# Reshaping a minibinder against a Chloroflexota peptidase

The surface this binder covers is a patch of loops, helix and strand on a peptidase from a Chloroflexota bacterium. Leucines and aromatic rings make much of it greasy, with charged side chains around the edges. All structures and binding effects described here are computed, and none has been measured.

Target sequence: MLLARHQLDMLFAHAATGSTEVCGILTGRAWPGVVVESVIAARNVHPQPQRHFLLDAATLLQADHAARVRGHTIIGFYHSHPNGLALPSALDHREAWPQLLTVIIAVEQGRPRCLSAWRCADTMLQPEPIEIHAGVMPLAAEA

Starting binder, 69 residues: MKKRKNIFAILLEFLPKLRKSPNPKEEMEKFIKYIERDYDDDDDKELAEVLIKQLEELYKLVEEENKER

This is the structural model for those sequences.
């Protein structure tokens, strides 16, 4: 999964805003590799937001429409774990959707610590590598 | 050993059906009935109500888009 630095900053900024699980939508390109083009914060409308998340319908519709206009798709969802663990829970495994990534932001004492990404394979989440780039960064670091 | 659709699967499957169906209200009613059947435990009752409200909101938003044409 290819993620720009400013997108990582957006994920961490959202995860720092609350003491419950936050969530949102990742849109972009899934072929030939997964490239995140947009990070869209959603509202967590789950009745038990301390350990669960459910994206609000209006944001889901907006994200789907915006992605289609750009020739993109919804490629995954993100949520935070306020318990500081960047690993999928049993529920995250059960709620995984084929072909969509699950991105988890570990938050410890209100501070985002790290990010993990997971791909659903054979009804189980498996690690997905994350590559961070500067977005429109020139290739000075590789020159 | 209750087996049910993933909550994101319900929303992601509903949205294209809502856009393409000649009777989108009937599609919404089918999905509501499915939720009521499969999310019927006492622990799931509040979640089912929220999910149904999410389907109803999607229906209203798409209906409003169609009126603007």
């Amino acid at each position: 999964m290819l993620l720009a630095r400013h997108q990582l900053d957006m994920l961490f900024a959202h995860a720092a805003t609350g003491s419950t699980e936050v969530c949102g939508i990742l849109t972009g390109r899934a072929w030939p590799g997964v490239v995140v083009e947009s990070v869209i914060a959603a509202r967590n409308v789950h009745p038990q937001p301390q350990r669960h998340f459910l994206l609000d319908a209006a944001t889901l519709l907006q994200a789907d429409h915006a992605a289609r206009v750009r020739g993109h798709t919804i490629i995954g969802f993100y949520h935070s774990h306020p318990n500081g663990l960047a690993l999928p829970s049993a529920l995250d495994h059960r709620e995984a959707w084929p072909q969509l990534l699950t991105v988890i932001i570990a938050v410890e004492q209100g501070r985002p610590r790290c990010l993990s990404a997971w791909r659903c394979a054979d009804t189980m989440l498996q690690p997905e590598p994350i590559e961070i780039h500067a977005g429109v960064m020139p290739l000075a670091a590789e020159a | 050993m209750k087996k049910r659709k993933n909550i994101f699967a319900i929303l992601l499957e509903f949205l294209p059906k809502l856009r393409k169906s000649p009777n989108p209200k009937e599609e919404m009613e089918k999905f509501i009935k499915y939720i009521e059947r499969d999310y019927d435990d006492d622990d799931d009752k509040e979640l089912a109500e929220v999910l149904i409200k999410q389907l109803e909101e999607l229906y209203k938003l798409v209906e409003e888009e169609n009126k603007e044409r």

At the start, the binder's first helix lies across target Leu54, Leu60, Phe77 and Trp97, while its third helix runs from target Val45, His46 and Pro47 to Ala57 and Leu61. Mutations always refer to the binder, and each mutant is built from, and compared with, the best design so far.

## A9V/E13W/R19H/E46V

What happens when binder positions 9, 13 and 46 turn more hydrophobic and Arg19 becomes histidine?

Result: The mutant is predicted to weaken binding and is dropped. It cannot be placed reliably on the target, so its new contacts are unknown. Bulkier residues at 9 and 13 might crowd target Trp97, and histidine is unlikely to keep Arg19's salt bridge to target Asp64, but neither explanation is established.

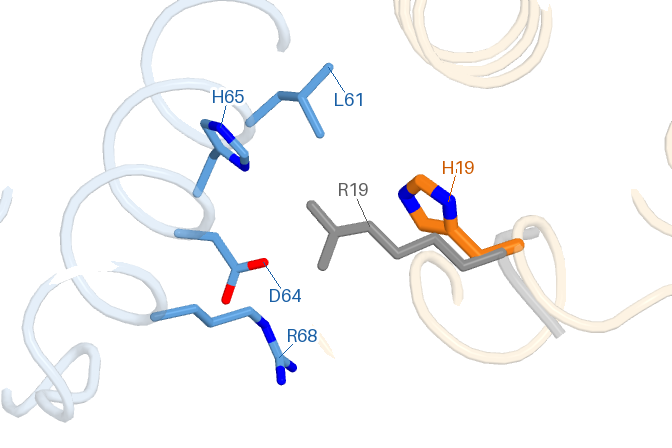
R19H, with the mutant laid onto the earlier pose, shows the old side chain in gray, the new in orange, and target Leu61, Asp64, His65 and Arg68 in blue. In every panel, a dashed line is a polar contact in that particular model; the text counts only contacts that most of the models share.

## N6H

Can histidine replace the asparagine in the binder's opening loop?

Result: Predicted affinity is essentially unchanged, and Asn6 stays. Asparagine hydrogen-bonds to the backbone of target Glu95 and Ala96. Histidine gives up those bonds and rests against Glu95 and Trp97, apparently an even trade.

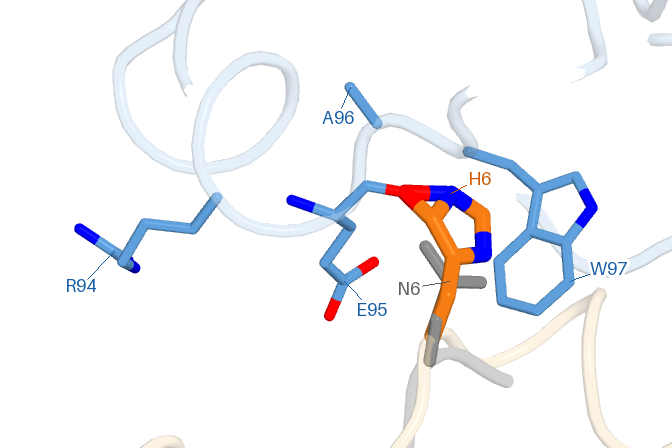
N6H is shown beside target Glu95, Ala96 and Trp97.

## L12F

How does an aromatic ring fare at position 12, in the first helix?

Result: The modelled interaction gets much stronger, and L12F is carried forward. Leucine touches only target Phe77, whereas phenylalanine also reaches Trp97 and Leu100, probably filling this hydrophobic area more completely. Nearby, binder Arg4 gains a salt bridge to target Glu95, although two hydrogen bonds to that loop disappear.

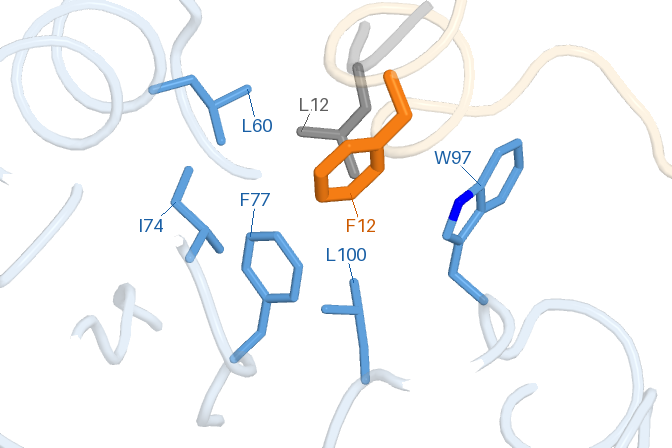
L12F is shown among target Leu60, Ile74, Phe77, Trp97 and Leu100.

## F8V/A9Y/V50Y/Q54N

What if positions 8 and 54 shrink while 9 and 50 become tyrosines?

Result: Predicted affinity falls sharply, so none of these is kept. Binder Val50 touches target Val45, Pro47 and Leu54, but tyrosine retains only Pro47. The shorter Asn54 hydrogen-bonds to the backbone of target Leu55 instead of Ala57 and loses glutamine's other contacts. Val8 swaps target Trp97 for Phe53, while Tyr9 finds no new partner. Thinner packing along the third helix is a plausible cause.

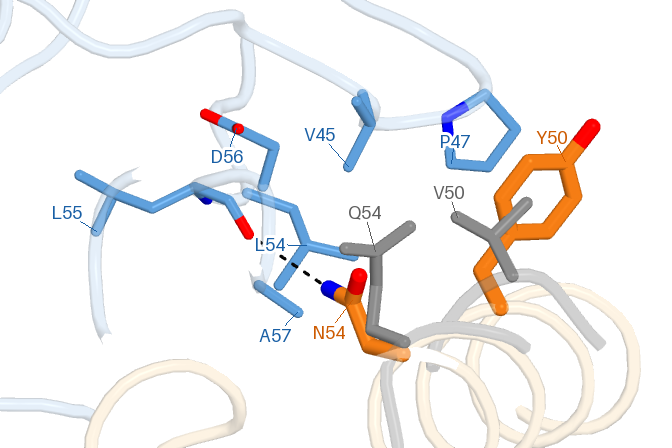
Q54N and V50Y are shown near target Val45, Pro47, Leu55 and Ala57.

## R69Q

Does the charge on the binder's last residue matter?

Result: The mutant performs about the same in silico, and Arg69 remains. Neither side chain makes lasting contact with the target, which fits the lack of effect.

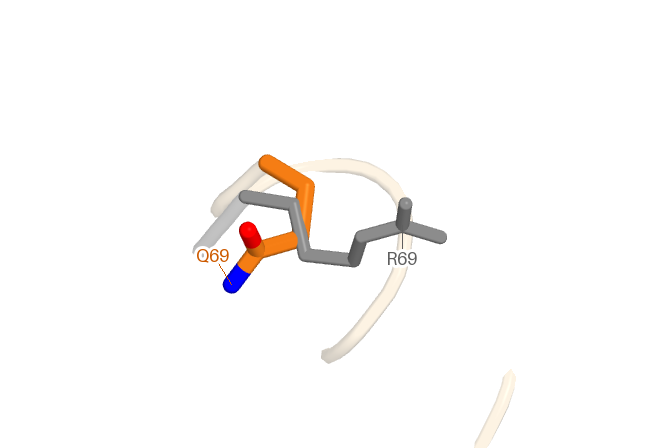
R69Q is shown with no target residue close enough to draw.

## F8N/D44E/Q54E

What comes of a polar residue at position 8, together with glutamates at 44 and 54?

Result: This mutant is expected to be a stronger binder and becomes the best design so far. Phe8 leans on target Phe77 and Trp97. Asn8 keeps both, adds Phe53, Leu54 and Leu55, and hydrogen-bonds to the backbone of Phe53 and Leu55. Even a greasy surface has polar backbone groups, and a small amide can pair with them.

Binder Glu54 preserves the bond to target Ala57's backbone, and Glu44 stays clear of the interface. Asn8 is the likeliest contributor, though it is not tested alone.

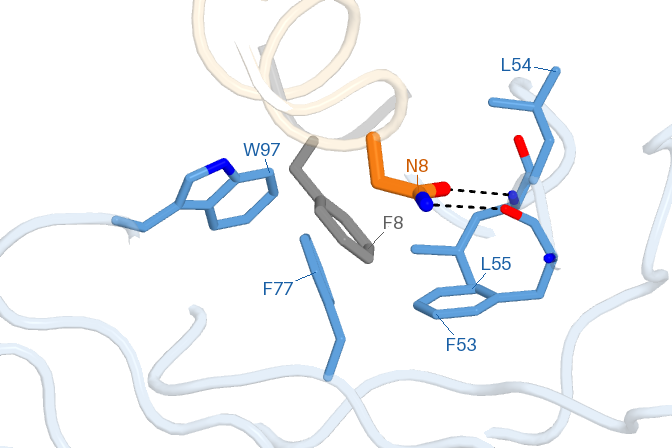
F8N, with the old binder laid onto the new pose, is shown against target Phe53, Leu54, Leu55, Phe77 and Trp97.

## F12L

With Asn8 in place, what does a return to leucine at position 12 do?

Result: Predicted binding holds roughly steady, and Phe12 is retained. Leucine gives up target Ile74, Trp97 and Leu100 but keeps Phe77 and picks up Leu60, which binder Leu11 now touches too. The ring's earlier advantage seems to depend on context, perhaps because Asn8 now helps anchor this helix.

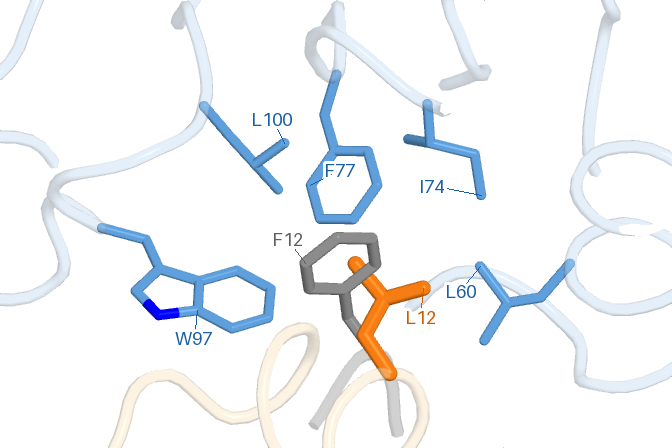
F12L is shown with target Leu60, Ile74, Phe77, Trp97 and Leu100.

## R19W/L47E/L51F/L58E

How do larger rings at 19 and 51 combine with glutamates in place of two third-helix leucines?

Result: The modelled interaction gets weaker, and the mutant is set aside. Trp19 trades the salt bridge to target Asp64 for a hydrogen bond and adds Leu61 and His65, while Phe51 adds target Ala57. However, Glu47 leaves target Pro47 and sits near the like-charged Glu95, and Glu58 moves from target Ala57 to Ala58. The binder shifts, and Asn8 loses its bond to target Phe53. Charge on this hydrophobic face may be the problem.

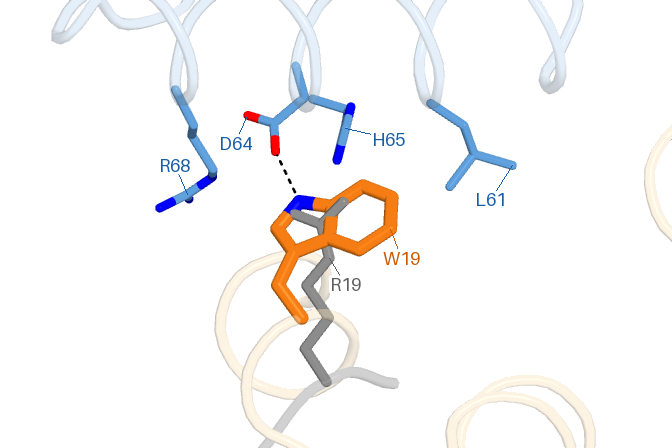
R19W is shown next to target Leu61, Asp64, His65 and Arg68.

## L47A

What does trimming binder Leu47 to alanine do?

Result: Predicted affinity hardly moves, so the leucine stays. Alanine loses target His46 but still meets Pro47, which binder Val50 now also reaches. A large side chain appears optional here.

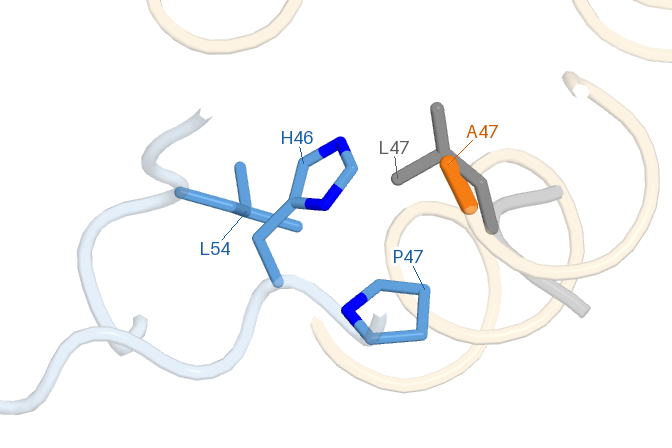
L47A is shown near target His46, Pro47 and Leu54.

## N6G/P16N/R19Y/N66L

What follows from tyrosine at 19, alongside glycine at 6, asparagine at 16 and leucine at 66?

Result: The combination is predicted to strengthen binding, and all four are adopted. Arg19 pairs with target Asp64 but also lies close to the positive Arg68. Tyrosine removes both charge interactions, settles against target Leu61 and hydrogen-bonds to His65. Gly6 and Asn16 only graze the target, and Leu66 has no persistent contact. Tyr19 offers the clearest explanation, but the credit cannot be separated.

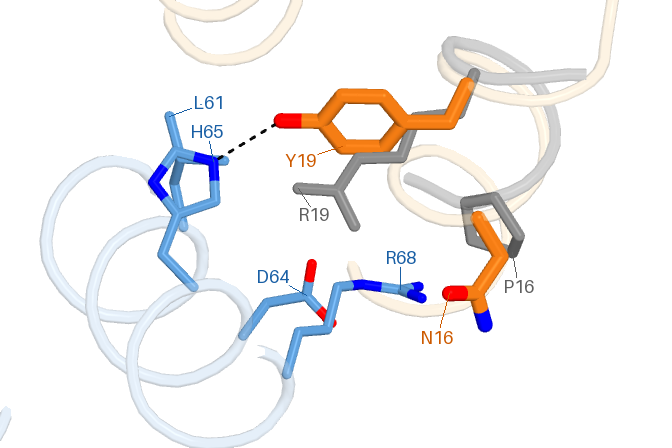
R19Y and P16N are shown facing target Leu61, Asp64, His65 and Arg68.

## K5M

How does methionine compare with lysine at position 5 of the opening loop?

Result: The mutant outperforms the best design so far in silico and replaces it. Both residues lie against target Trp97, but uncharged, flexible methionine plausibly suits the indole ring better. Binder Glu13 also gains contact and a hydrogen bond with Trp97, and Phe12 regains target Phe77.

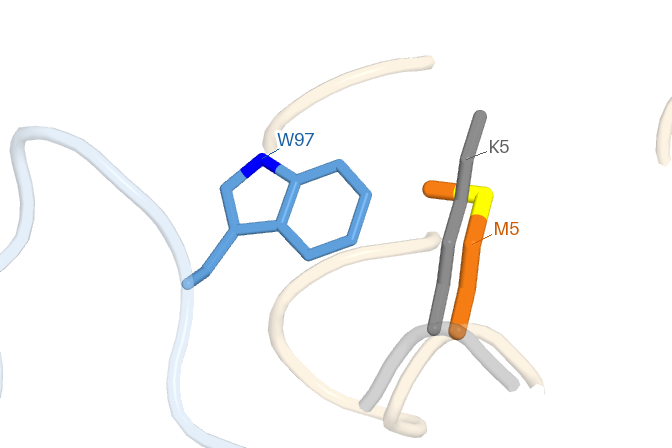
K5M is shown beside target Trp97.

## R4D/E46F/E65L

What about aspartate at position 4, with hydrophobic residues replacing glutamates 46 and 65?

Result: Predicted affinity falls, and these mutations are left behind. Binder Glu65 hydrogen-bonds to target His65, and leucine exchanges that for contact with target Leu61 and Gln62. Phe46 merely keeps target Pro47, and Asp4, like arginine, only brushes target Arg94. Binder Glu13 also loses its bond to Trp97. New backbone bonds to target Arg94 and Glu95 apparently fail to compensate.

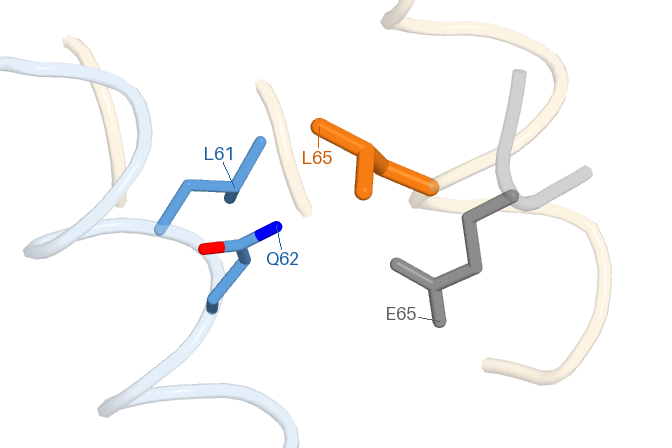
E65L, with the old binder laid onto the new pose, is shown near target Leu61 and Gln62.

## E13I/L47M/L51Y/E54G

What happens when glutamates 13 and 54 become isoleucine and glycine, and leucines 47 and 51 become methionine and tyrosine?

Result: The modelled interaction is about as strong as before, and nothing is carried forward. Ile13 touches target Trp97 without a hydrogen bond, Met47 loses target Pro47, and Gly54 gives up Val45 and the backbone bond to Ala57. In return, Tyr51 hydrogen-bonds to target His46, and the binder's opening loop forms backbone bonds with Arg94. Gains and losses may cancel.

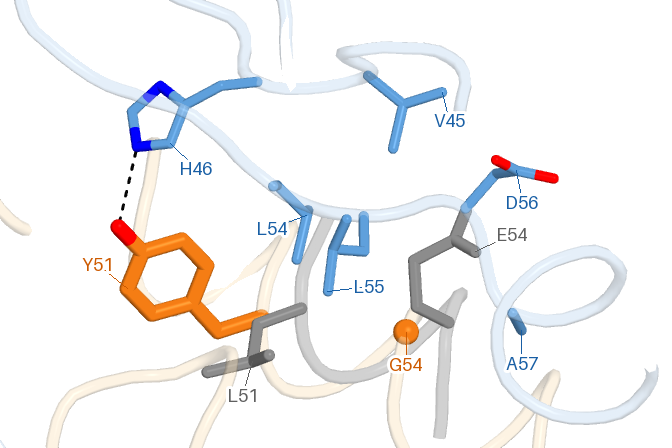
E54G and L51Y are shown near target Val45, His46, Leu54 and Ala57.

## Y19F/E54F/E57K

How do phenylalanines at 19 and 54 fare alongside a charge reversal at 57?

Result: This mutant is expected to be a far weaker binder and is discarded. Phe19 still meets target Leu61 but lacks the hydroxyl that bonds to His65. Phe54 adds target Leu54 but cannot make the backbone bond to Ala57, and Lys57 leaves Ala57. Binder residues 12, 47 and 50 lose contacts too. Since the Gly54 mutant tolerates losing the Ala57 bond, that loss alone is an unlikely explanation.

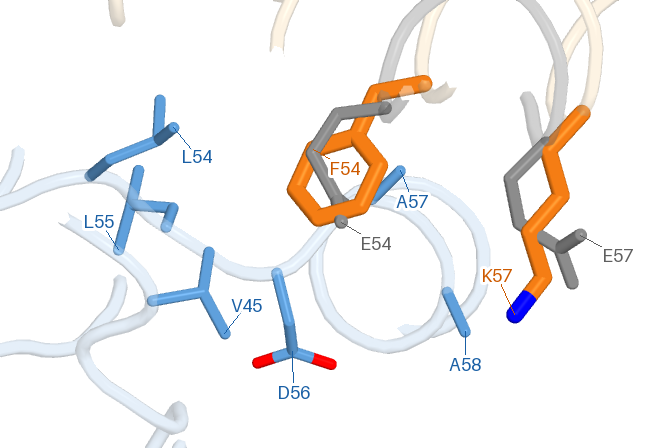
E54F and E57K are shown against target Val45, Leu54, Ala57 and Ala58.

## K3L/E54R/L58H

What is the effect of leucine at 3, arginine at 54 and histidine at 58?

Result: The mutant underperforms badly in silico and is not kept. No dependable bound arrangement emerges, so contacts cannot explain the drop. Beforehand, Lys3 only skims the target, whereas Glu54 and Leu58 both sit against target Ala57. A long, positive arginine and a polar histidine may fit poorly there.

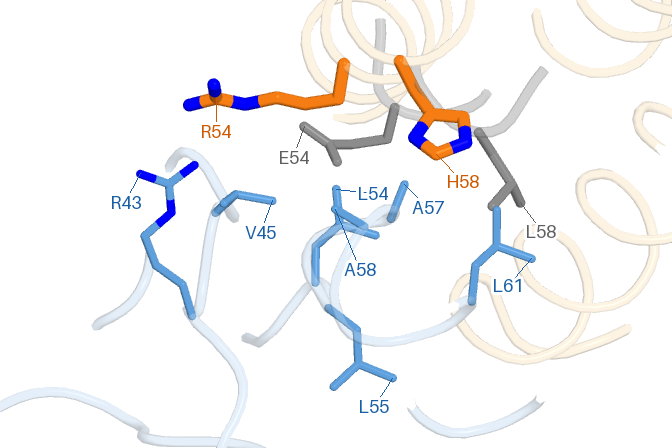
E54R and L58H are shown near target Arg43, Val45, Ala57 and Leu61.

## I7A

What does alanine do at position 7, at the start of the first helix?

Result: Predicted binding is much the same, and Ile7 stays. Isoleucine rests on target Leu54, which alanine scarcely reaches. Binder Asn8, Leu11 and Leu51 also cover that residue, perhaps making this contact dispensable.

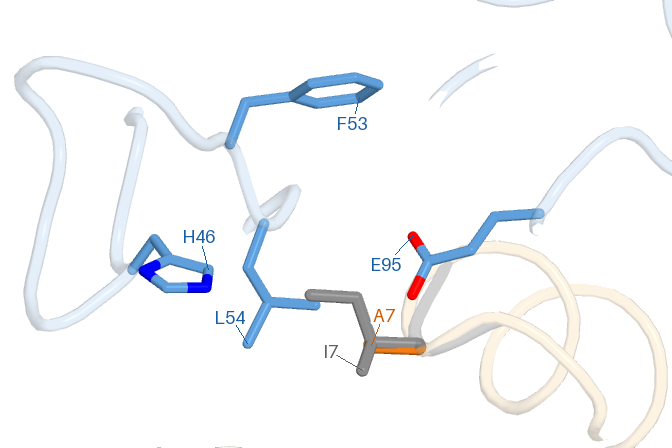
I7A is shown near target His46, Phe53, Leu54 and Glu95.

## What this target wants from a binder

The best design overall carries K5M/N6G/F8N/L12F/P16N/R19Y/D44E/Q54E/N66L. It is predicted to bind far more strongly than the starting design, with a confidently modelled interface.

Final binder: MKKRMGINAILFEFLNKLYKSPNPKEEMEKFIKYIERDYDDDDEKELAEVLIKELEELYKLVEEELKER

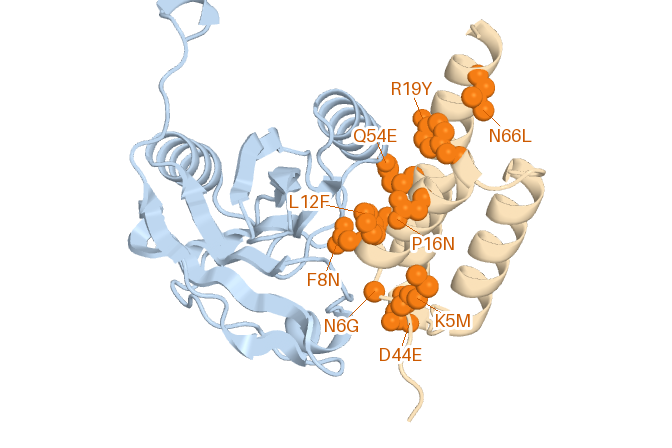
The final complex shows the target in pale blue, the binder in pale orange, and side chains that differ from the start as orange spheres.

The predictions favor hydrophobic coverage with a few well-placed hydrogen bonds. Around the binder's first helix, that means methionine at 5 against target Trp97, asparagine at 8 for the backbone of Phe53 and Leu55, and phenylalanine or leucine at 12 over Phe77. Leu15 covers target Leu60 and Leu61, and tyrosine at 19 reaches His65.

On the third helix, they favor compact hydrophobic residues at 50 and 58, against target Val45 and Ala57, and glutamates at 54 and 65, bonding to target Ala57's backbone and His65. Binder positions 7 and 47 tolerate alanine.

The predictions lean against phenylalanine, arginine or asparagine at 54, larger residues at 9 and 50, polar or charged residues at 58, glutamate at 47, and losing the hydrogen bonds to target His65. These warnings, like the preferences at 8, 19, 54 and 65, come from combined mutants. Only L12F and K5M raise predicted affinity as single mutations, and the benefit of Phe12 fades once the design around it changes.